# Side-chain preferences at a nanobody interface with an archaeal target

The target was a protein annotated as dinitrogenase iron-molybdenum cofactor, from Candidatus Bathyarchaeota archaeon; the sequence used may represent a single domain. Its binding site was centred on a strand, flanked by loops and a helical surface. The binder was a nanobody (VHH). All structures and changes in binding described here came from computational modelling, and none was measured.

Target sequence: MGKKSLKIAVATVGNRGLEDEASPYFGKTKTFTIVTVTNGEIKDVKILQNPAATYEQGAGPVAVQLLAKEGVNLAVGGEIGPGASTLLDQHKIRHITAKPHTKVSEIVKKLLKEGIAST

Starting nanobody sequence: QVQLQESGGGLVQAGGSLRLSCAASGSSIRINIMGWYRQAPGKEREFVATISRGGSANYADSVKGRFTISRDNAKNTVYLQMNSLKPEDTAVYYCAVVGRNLRLAPDFDIYWGQGTQVTVSS

Here is the predicted structure of the unmutated complex.
């Protein structure tokens, strides 16, 4: 563990990167914006399209698998259902909520300021 | 304050190529991520490509294999080589940089260029 690195996935409504907004939903969100923070600095921003965005059911497991495959450490979304919450826990992905429509940049700044982005 | 100067846009026929550049100047900011976004008429601004200080690049699915992002850290300049252009690539292309302003950390700022028009005719 040479560097402290944290990969944060924010459930987002579009493709605007750090200026995008948190989705009210986790499993059915259109995209996930993946922000990599190393030593308190943003080192990478990546946008993943969520294949489950149009699912009527079963979106949570697909979204969690996408994030697990990406190596996400912390998931941030609006509403995370109990099934998705359990799956995130099984993959050791921490998860918290954010107010819908909060900018990704503001979420990341808050996490860095509060020291939640860690180990 | 960081100023971004974009260049290289224009009109090109489908199948053609353009190379965009964006030079960042000013201030004592550490620029970590440089990238390109685009906004087509009637659409939201969308991610095209980013490149980290170490050279790791990410691409939107719609441009993978056709666009290549690169950067020159000594010049604080980012480039977008756009090959095999399609009419769907028509948009205003924006340079964006993410940098750490020092002290009062942890914090970062996002800086945007004014945009350069790319028009791909059929």

Residues are numbered sequentially along each chain, with no antibody numbering scheme. On the target, the site comprised the strand residues Glu41 to Ile47 and Gln49, the loop residues Asn15 to Glu19, Asn39 and Gly40, and the helical residues Ser105, Val108, Lys109 and Leu112. Each variant was built on the best design so far and compared with it.

## The helical surface and the central strand

The CDR3 mutation Phe108Thr was predicted to bind far worse, and was discarded. The nanobody's Phe108 had packed against target Ile42, Ser105, Val108, Lys109 and Leu112, with a backbone hydrogen bond to Lys109. The variant could not be placed reliably on the target. A small, polar threonine probably covered too little of this largely hydrophobic patch.

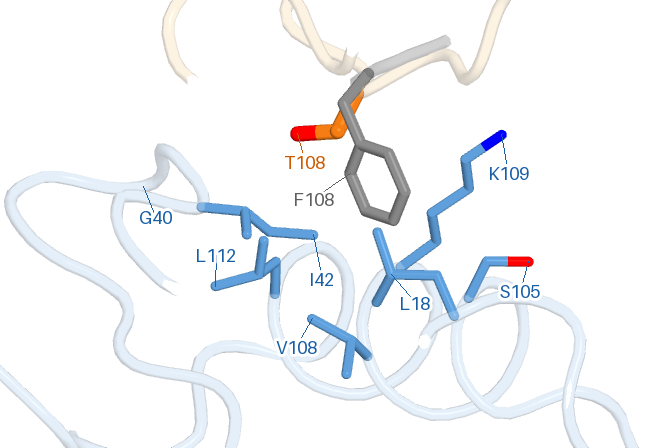
Phe108Thr near target Ile42, Ser105, Val108, Lys109 and Leu112, with the old side chain in gray, the new one in orange and target residues in blue. Dashes in these pictures mark polar contacts in a single prediction; the text counts only contacts that most of the models share.

With Ile33Asn, in CDR1, predicted affinity decreased sharply, and isoleucine was retained. It had rested against target Ile42, Lys43 and Asp44, whereas the asparagine variant had no dependable binding mode. Although two of those target residues are charged, a strand also presents nonpolar side-chain stems, which may be a poor setting for an amide that needs hydrogen-bonding partners.

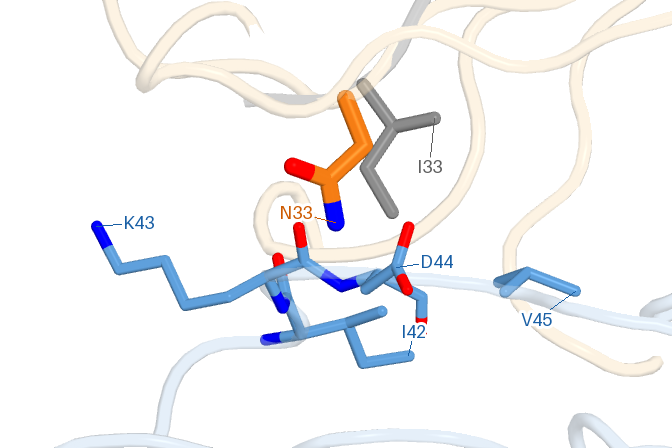
Ile33Asn, overlaid on the earlier design's pose, beside target Ile42 to Val45.

The CDR3 combination Val98Ile/Arg100Gln/Asp107Tyr was expected to be a much weaker binder and was set aside. In the starting design, Val98 touched target Leu18, Arg100 formed a salt bridge with target Glu41, and Asp107 formed another with target Lys109. The variant's position on the target was uncertain. It lacked both charges and carried extra bulk at position 98, but these effects could not be separated.

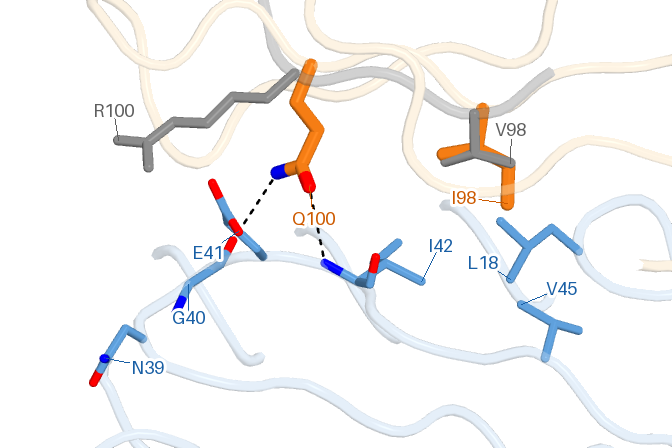
Arg100Gln and Val98Ile with target residues including Leu18, Glu41 and Ile42.

Asn32Phe/Ser52Gly/Val98Leu, spanning all three CDRs, also caused a large decrease in predicted affinity and was dropped. Asn32 had been hydrogen-bonded to target Glu41, Ser52 had only grazed target Lys43, and Val98 had lain against target Leu18. No convincing complex emerged. Phenylalanine cannot replace an amide's hydrogen bond, and leucine might have crowded its neighbours, although no single mutation could be blamed.

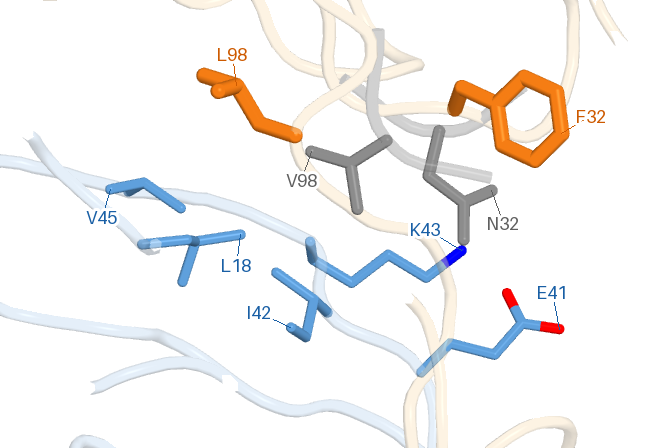
Asn32Phe and Val98Leu, superimposed on the earlier design's pose, near target Leu18, Glu41 and Ile42.

Ile33Val was predicted to bind far better and became the best design so far. Valine kept isoleucine's contacts with target Ile42, Lys43 and Asp44, and the differences appeared nearby. The nanobody's Asn32 gained a hydrogen bond to the backbone of target Ile42, Val98 began to pack against the same residue, and Arg30 was no longer close to the like charge of target Lys43. Valine may have let CDR1 settle more favourably against the strand while preserving a branched, nonpolar contact.

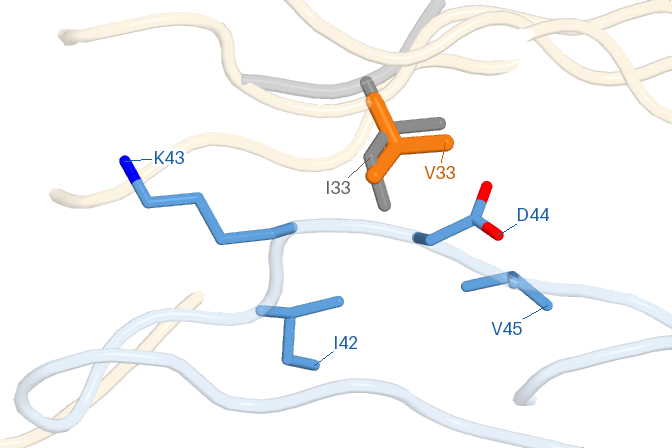
Ile33Val alongside target Ile42, Lys43, Asp44 and Val45.

Phe108Leu was expected to be a much weaker binder than this new design, so phenylalanine stayed. In place of the ring's packing between target Ile42 and the helix, the variant offered no reliable arrangement at all. Since leucine is also hydrophobic, the result suggested that this patch required the size or flat shape of an aromatic ring as well.

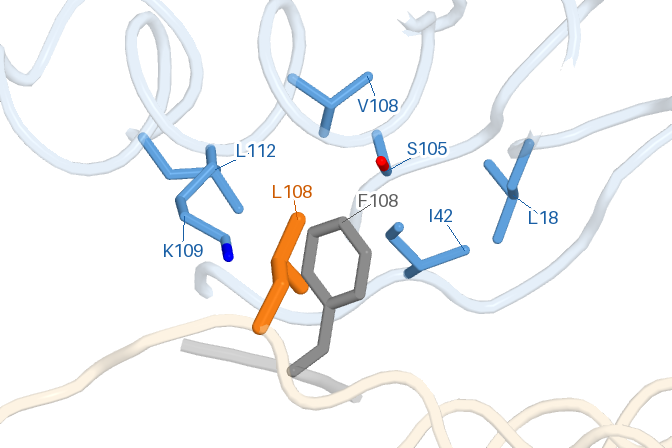
Phe108Leu among target Leu18, Ile42, Ser105, Val108, Lys109 and Leu112.

## CDR3, CDR2 and the strand

Predicted affinity increased with Gly99Ala, which was carried forward. Neither glycine nor alanine at this CDR3 position made a persistent contact with the target. Elsewhere, the nanobody's Arg30 gained packing against target Glu41, while Asp107 lost packing against target Lys109 but kept its salt bridge. These shifts did not clearly explain the gain. Alanine restricts the backbone more than glycine does, so it may have steadied the loop.

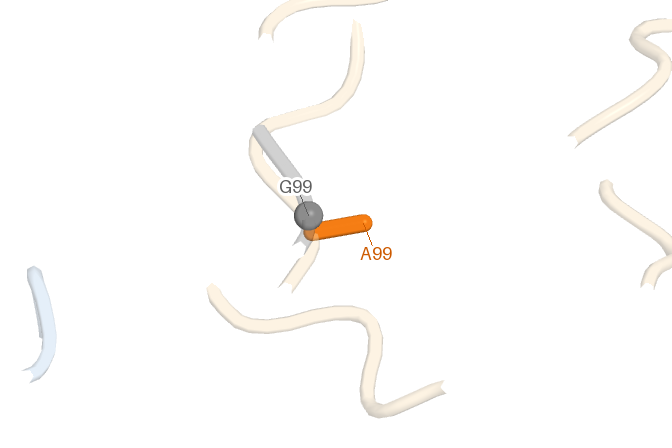
Gly99Ala, with no target residue near enough to be drawn.

Thr50Asn/Ser56Thr/Leu104Arg was predicted to bind better, and all three mutations entered the best design so far. In CDR2, Asn50 made a hydrogen bond to the backbone of target Val45, as threonine had, and position 56 remained in marginal contact with target Asp44. Position 104, in CDR3, had no stable target contact before or after, and the nanobody's Val33 lost a contact with target Val45. The contacts therefore did not account for the improvement, which could be assigned only to the group.

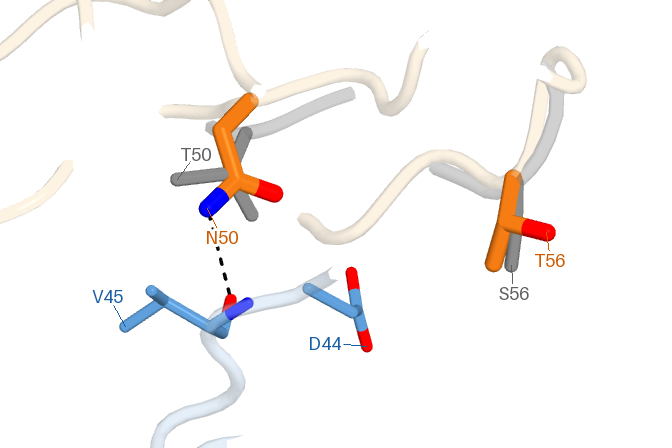
Thr50Asn and Ser56Thr near target Asp44 and Val45.

Val33Leu left predicted affinity essentially unchanged and was not adopted. By this stage Val33 packed against target Lys43, whereas leucine reached target Asp44 and Val45, apparently exchanging one contact surface for a comparable one. Leucine is as large as isoleucine, so size alone was unlikely to explain valine's earlier advantage; shape or the intervening mutations may have mattered.

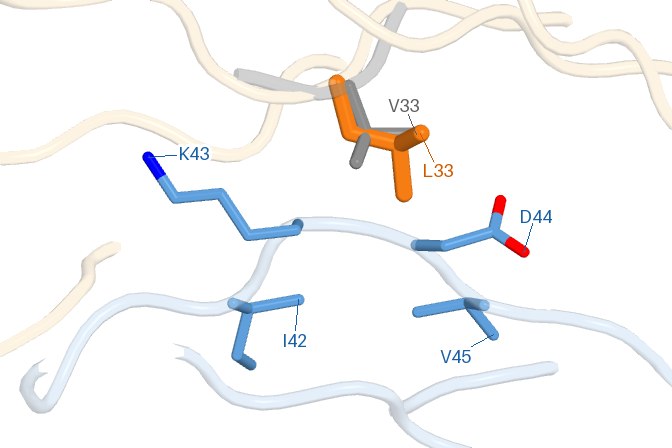
Val33Leu beside the target strand from Ile42 to Val45.

The CDR2 variant Ser52Arg was likewise expected to bind about as well as the best design so far, which kept its serine. Serine had hardly reached target Lys43, while arginine packed against target Asp44 without forming a salt bridge. The nanobody's Arg30 meanwhile lost its packing against target Glu41. Placing a positive charge near an acidic residue thus brought no net predicted benefit.

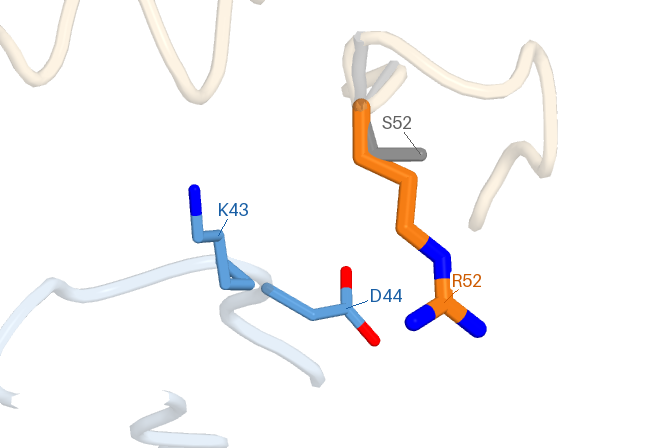
Ser52Arg next to target Lys43 and Asp44.

Val33Ala produced a large decrease in predicted affinity and was rejected. Valine had packed against target Lys43, and with alanine the complex could no longer be modelled with confidence. A methyl group was probably too short to reach the strand. Together, the substitutions at position 33 pointed to a need for a nonpolar side chain of moderate size.

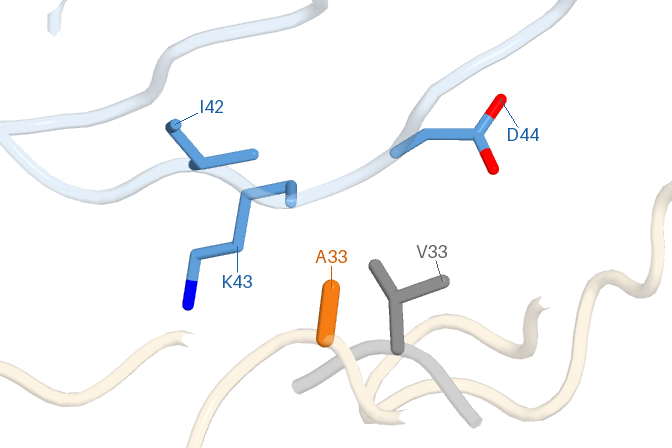
Val33Ala with target Ile42, Lys43 and Asp44.

## The flanking loops, the helix and the charged rim

Arg30Ser/Asn32Thr/Ile110Gly was predicted to bind far worse and was not kept. In CDR1, Arg30 had formed a salt bridge with target Glu41, and Asn32 had hydrogen-bonded to both Glu41 and the backbone of target Ile42. In CDR3, Ile110 had covered target Leu18. The variant had no well-defined placement. Shortening all three side chains plausibly removed polar and hydrophobic support together, leaving their individual importance unresolved.

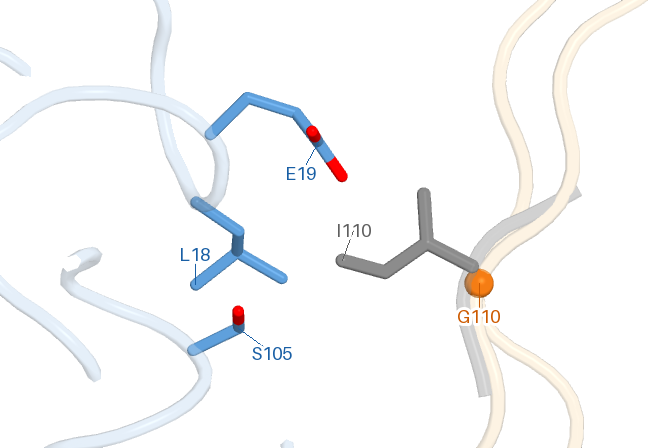
Ile110Gly, laid over the earlier design's pose, near target Leu18, Glu19 and Ser105.

Phe108Tyr was expected to be a weaker binder, though the loss was smaller than with threonine or leucine, and phenylalanine again remained. Tyrosine preserved the packing against target Ile42, Val108, Lys109 and Leu112 and the backbone hydrogen bond to Lys109. At target Ser105, packing gave way to a hydrogen bond with the backbone. However, the nanobody's Val98 lost contact with target Leu18, and Arg30 lost its packing against target Glu41. The ring seemed sufficient to hold the complex together, but accommodating the hydroxyl may have cost more than its new bond returned.

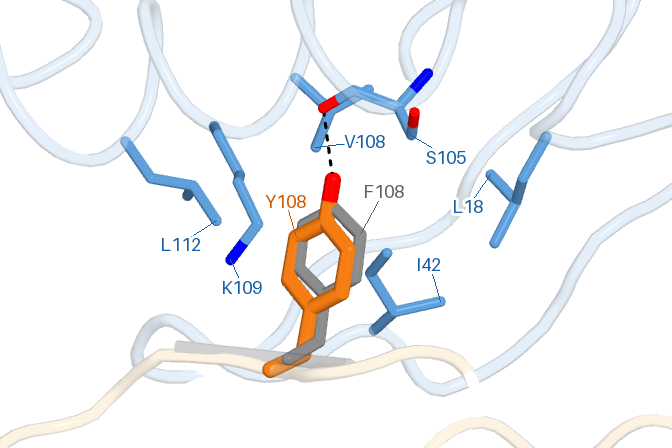
Phe108Tyr surrounded by target Leu18, Ile42, Ser105, Val108, Lys109 and Leu112.

Ile110Phe decreased predicted affinity and was discarded. Isoleucine had packed against target Leu18; phenylalanine kept that contact and extended to target Glu19, while the nanobody's Arg30 lost its packing against target Glu41. The broader contact brought no advantage, perhaps because the ring lay against a charged residue or shifted the nanobody.

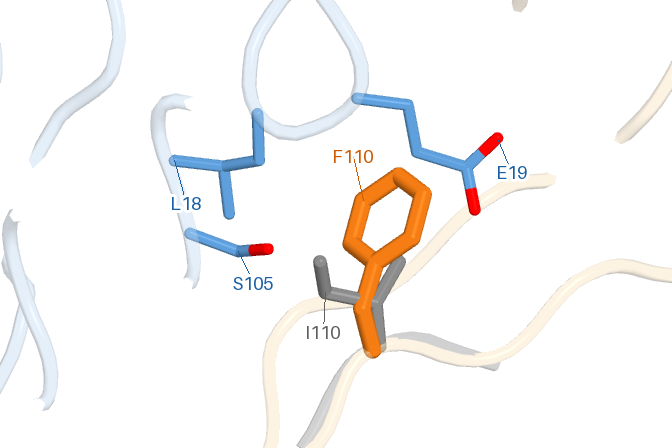
Ile110Phe near target Leu18, Glu19 and Ser105.

For Asp107Asn, predicted affinity was about the same, and aspartate was retained. Its salt bridge with target Lys109 disappeared in the variant, where asparagine merely brushed target Gly40 and Glu41, and Arg30 lost its packing against that glutamate. The nanobody's own Asp109, however, formed a new salt bridge with target Lys109. This nearby acid probably compensated for the missing charge.

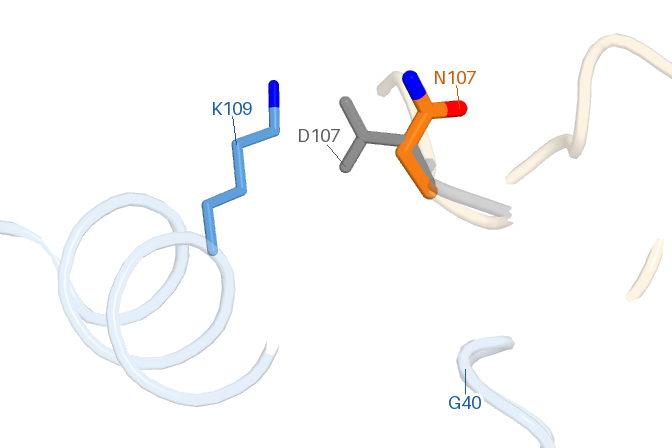
Asp107Asn with target Gly40 and Lys109.

Asn32His/Val98Phe/Arg100Asn was expected to be a much weaker binder and was set aside. Asn32 had supplied hydrogen bonds to target Glu41 and Ile42, Val98 had packed against target Leu18 and Ile42, and Arg100 had been paired with Glu41. No trustworthy complex was obtained. Rings at positions 32 and 98 might have obstructed the approach to the strand, but neither was tested alone.

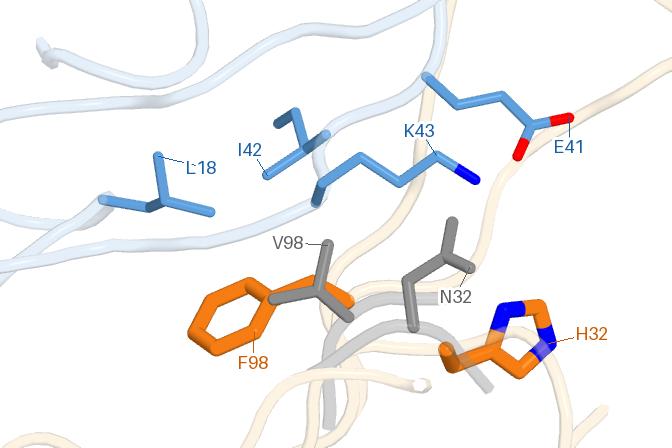
Val98Phe and Asn32His beside target Leu18, Glu41, Ile42 and Lys43.

Arg100Ser made little difference to predicted affinity and did not replace the best design so far. Serine still packed against target Glu41 and exchanged the salt bridge for a hydrogen bond, while the nanobody's Arg104 came near the like charge of target Lys109. The Arg100 salt bridge thus appeared dispensable in this background, making its loss an unlikely sole cause of the earlier decreases when this position changed along with others.

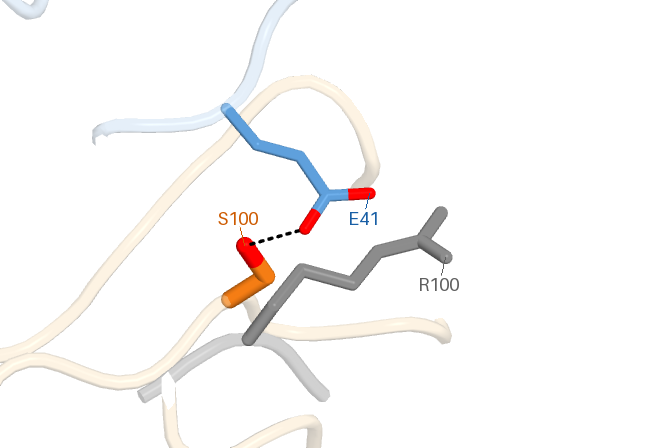
Arg100Ser next to target Glu41.

## The resulting design and the target's preferences

The best design overall carried Ile33Val/Thr50Asn/Ser56Thr/Gly99Ala/Leu104Arg. It was predicted to bind far better than the starting nanobody, with a confidently modelled interface.

Final nanobody sequence: QVQLQESGGGLVQAGGSLRLSCAASGSSIRINVMGWYRQAPGKEREFVANISRGGTANYADSVKGRFTISRDNAKNTVYLQMNSLKPEDTAVYYCAVVARNLRRAPDFDIYWGQGTQVTVSS

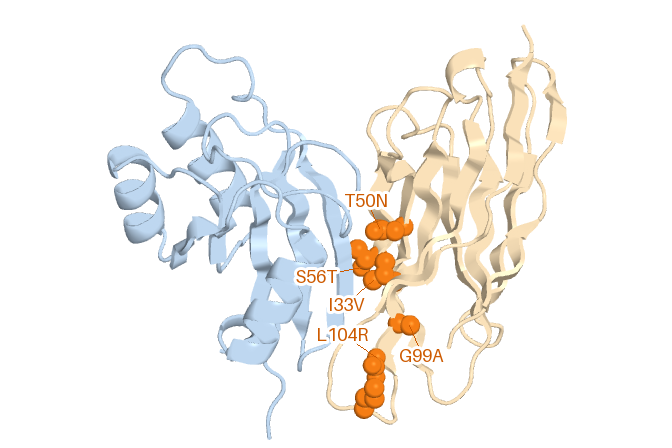
The whole final complex, with the target in pale blue, the nanobody in pale orange and side chains that differ from the start as orange spheres.

The predictions favoured phenylalanine at nanobody position 108, between target Ile42 and the helix, and valine or leucine at position 33, against the strand. They also favoured alanine over glycine at 99 and isoleucine over phenylalanine at 110, beside target Leu18. Asn50, Thr56 and Arg104 were supported only as a set.

Nanobody Asn32 supplied hydrogen bonds to target Glu41 and Ile42, and Val98 packed against target Leu18 and Ile42. Every variant altering either was predicted to bind far worse, but always alongside other mutations, so keeping them was prudent without being shown to be essential. The model also used nanobody Arg30 against target Glu41, Asn58 along the strand, and framework residues Tyr37, Glu44, Phe47 and Trp112 against the loop from target Asn15 to Glu19, none of which was varied alone.

Positions 52, 100 and 107 each tolerated a change of charge, with target Glu41 and Lys109 retaining polar partners. The predictions argued most strongly against threonine or leucine at 108 and asparagine or alanine at 33, and more moderately against a hydroxyl on the ring at 108 or a phenylalanine at 110. Overall, they favoured well-fitted nonpolar side chains on the strand and helix over simply adding contacts.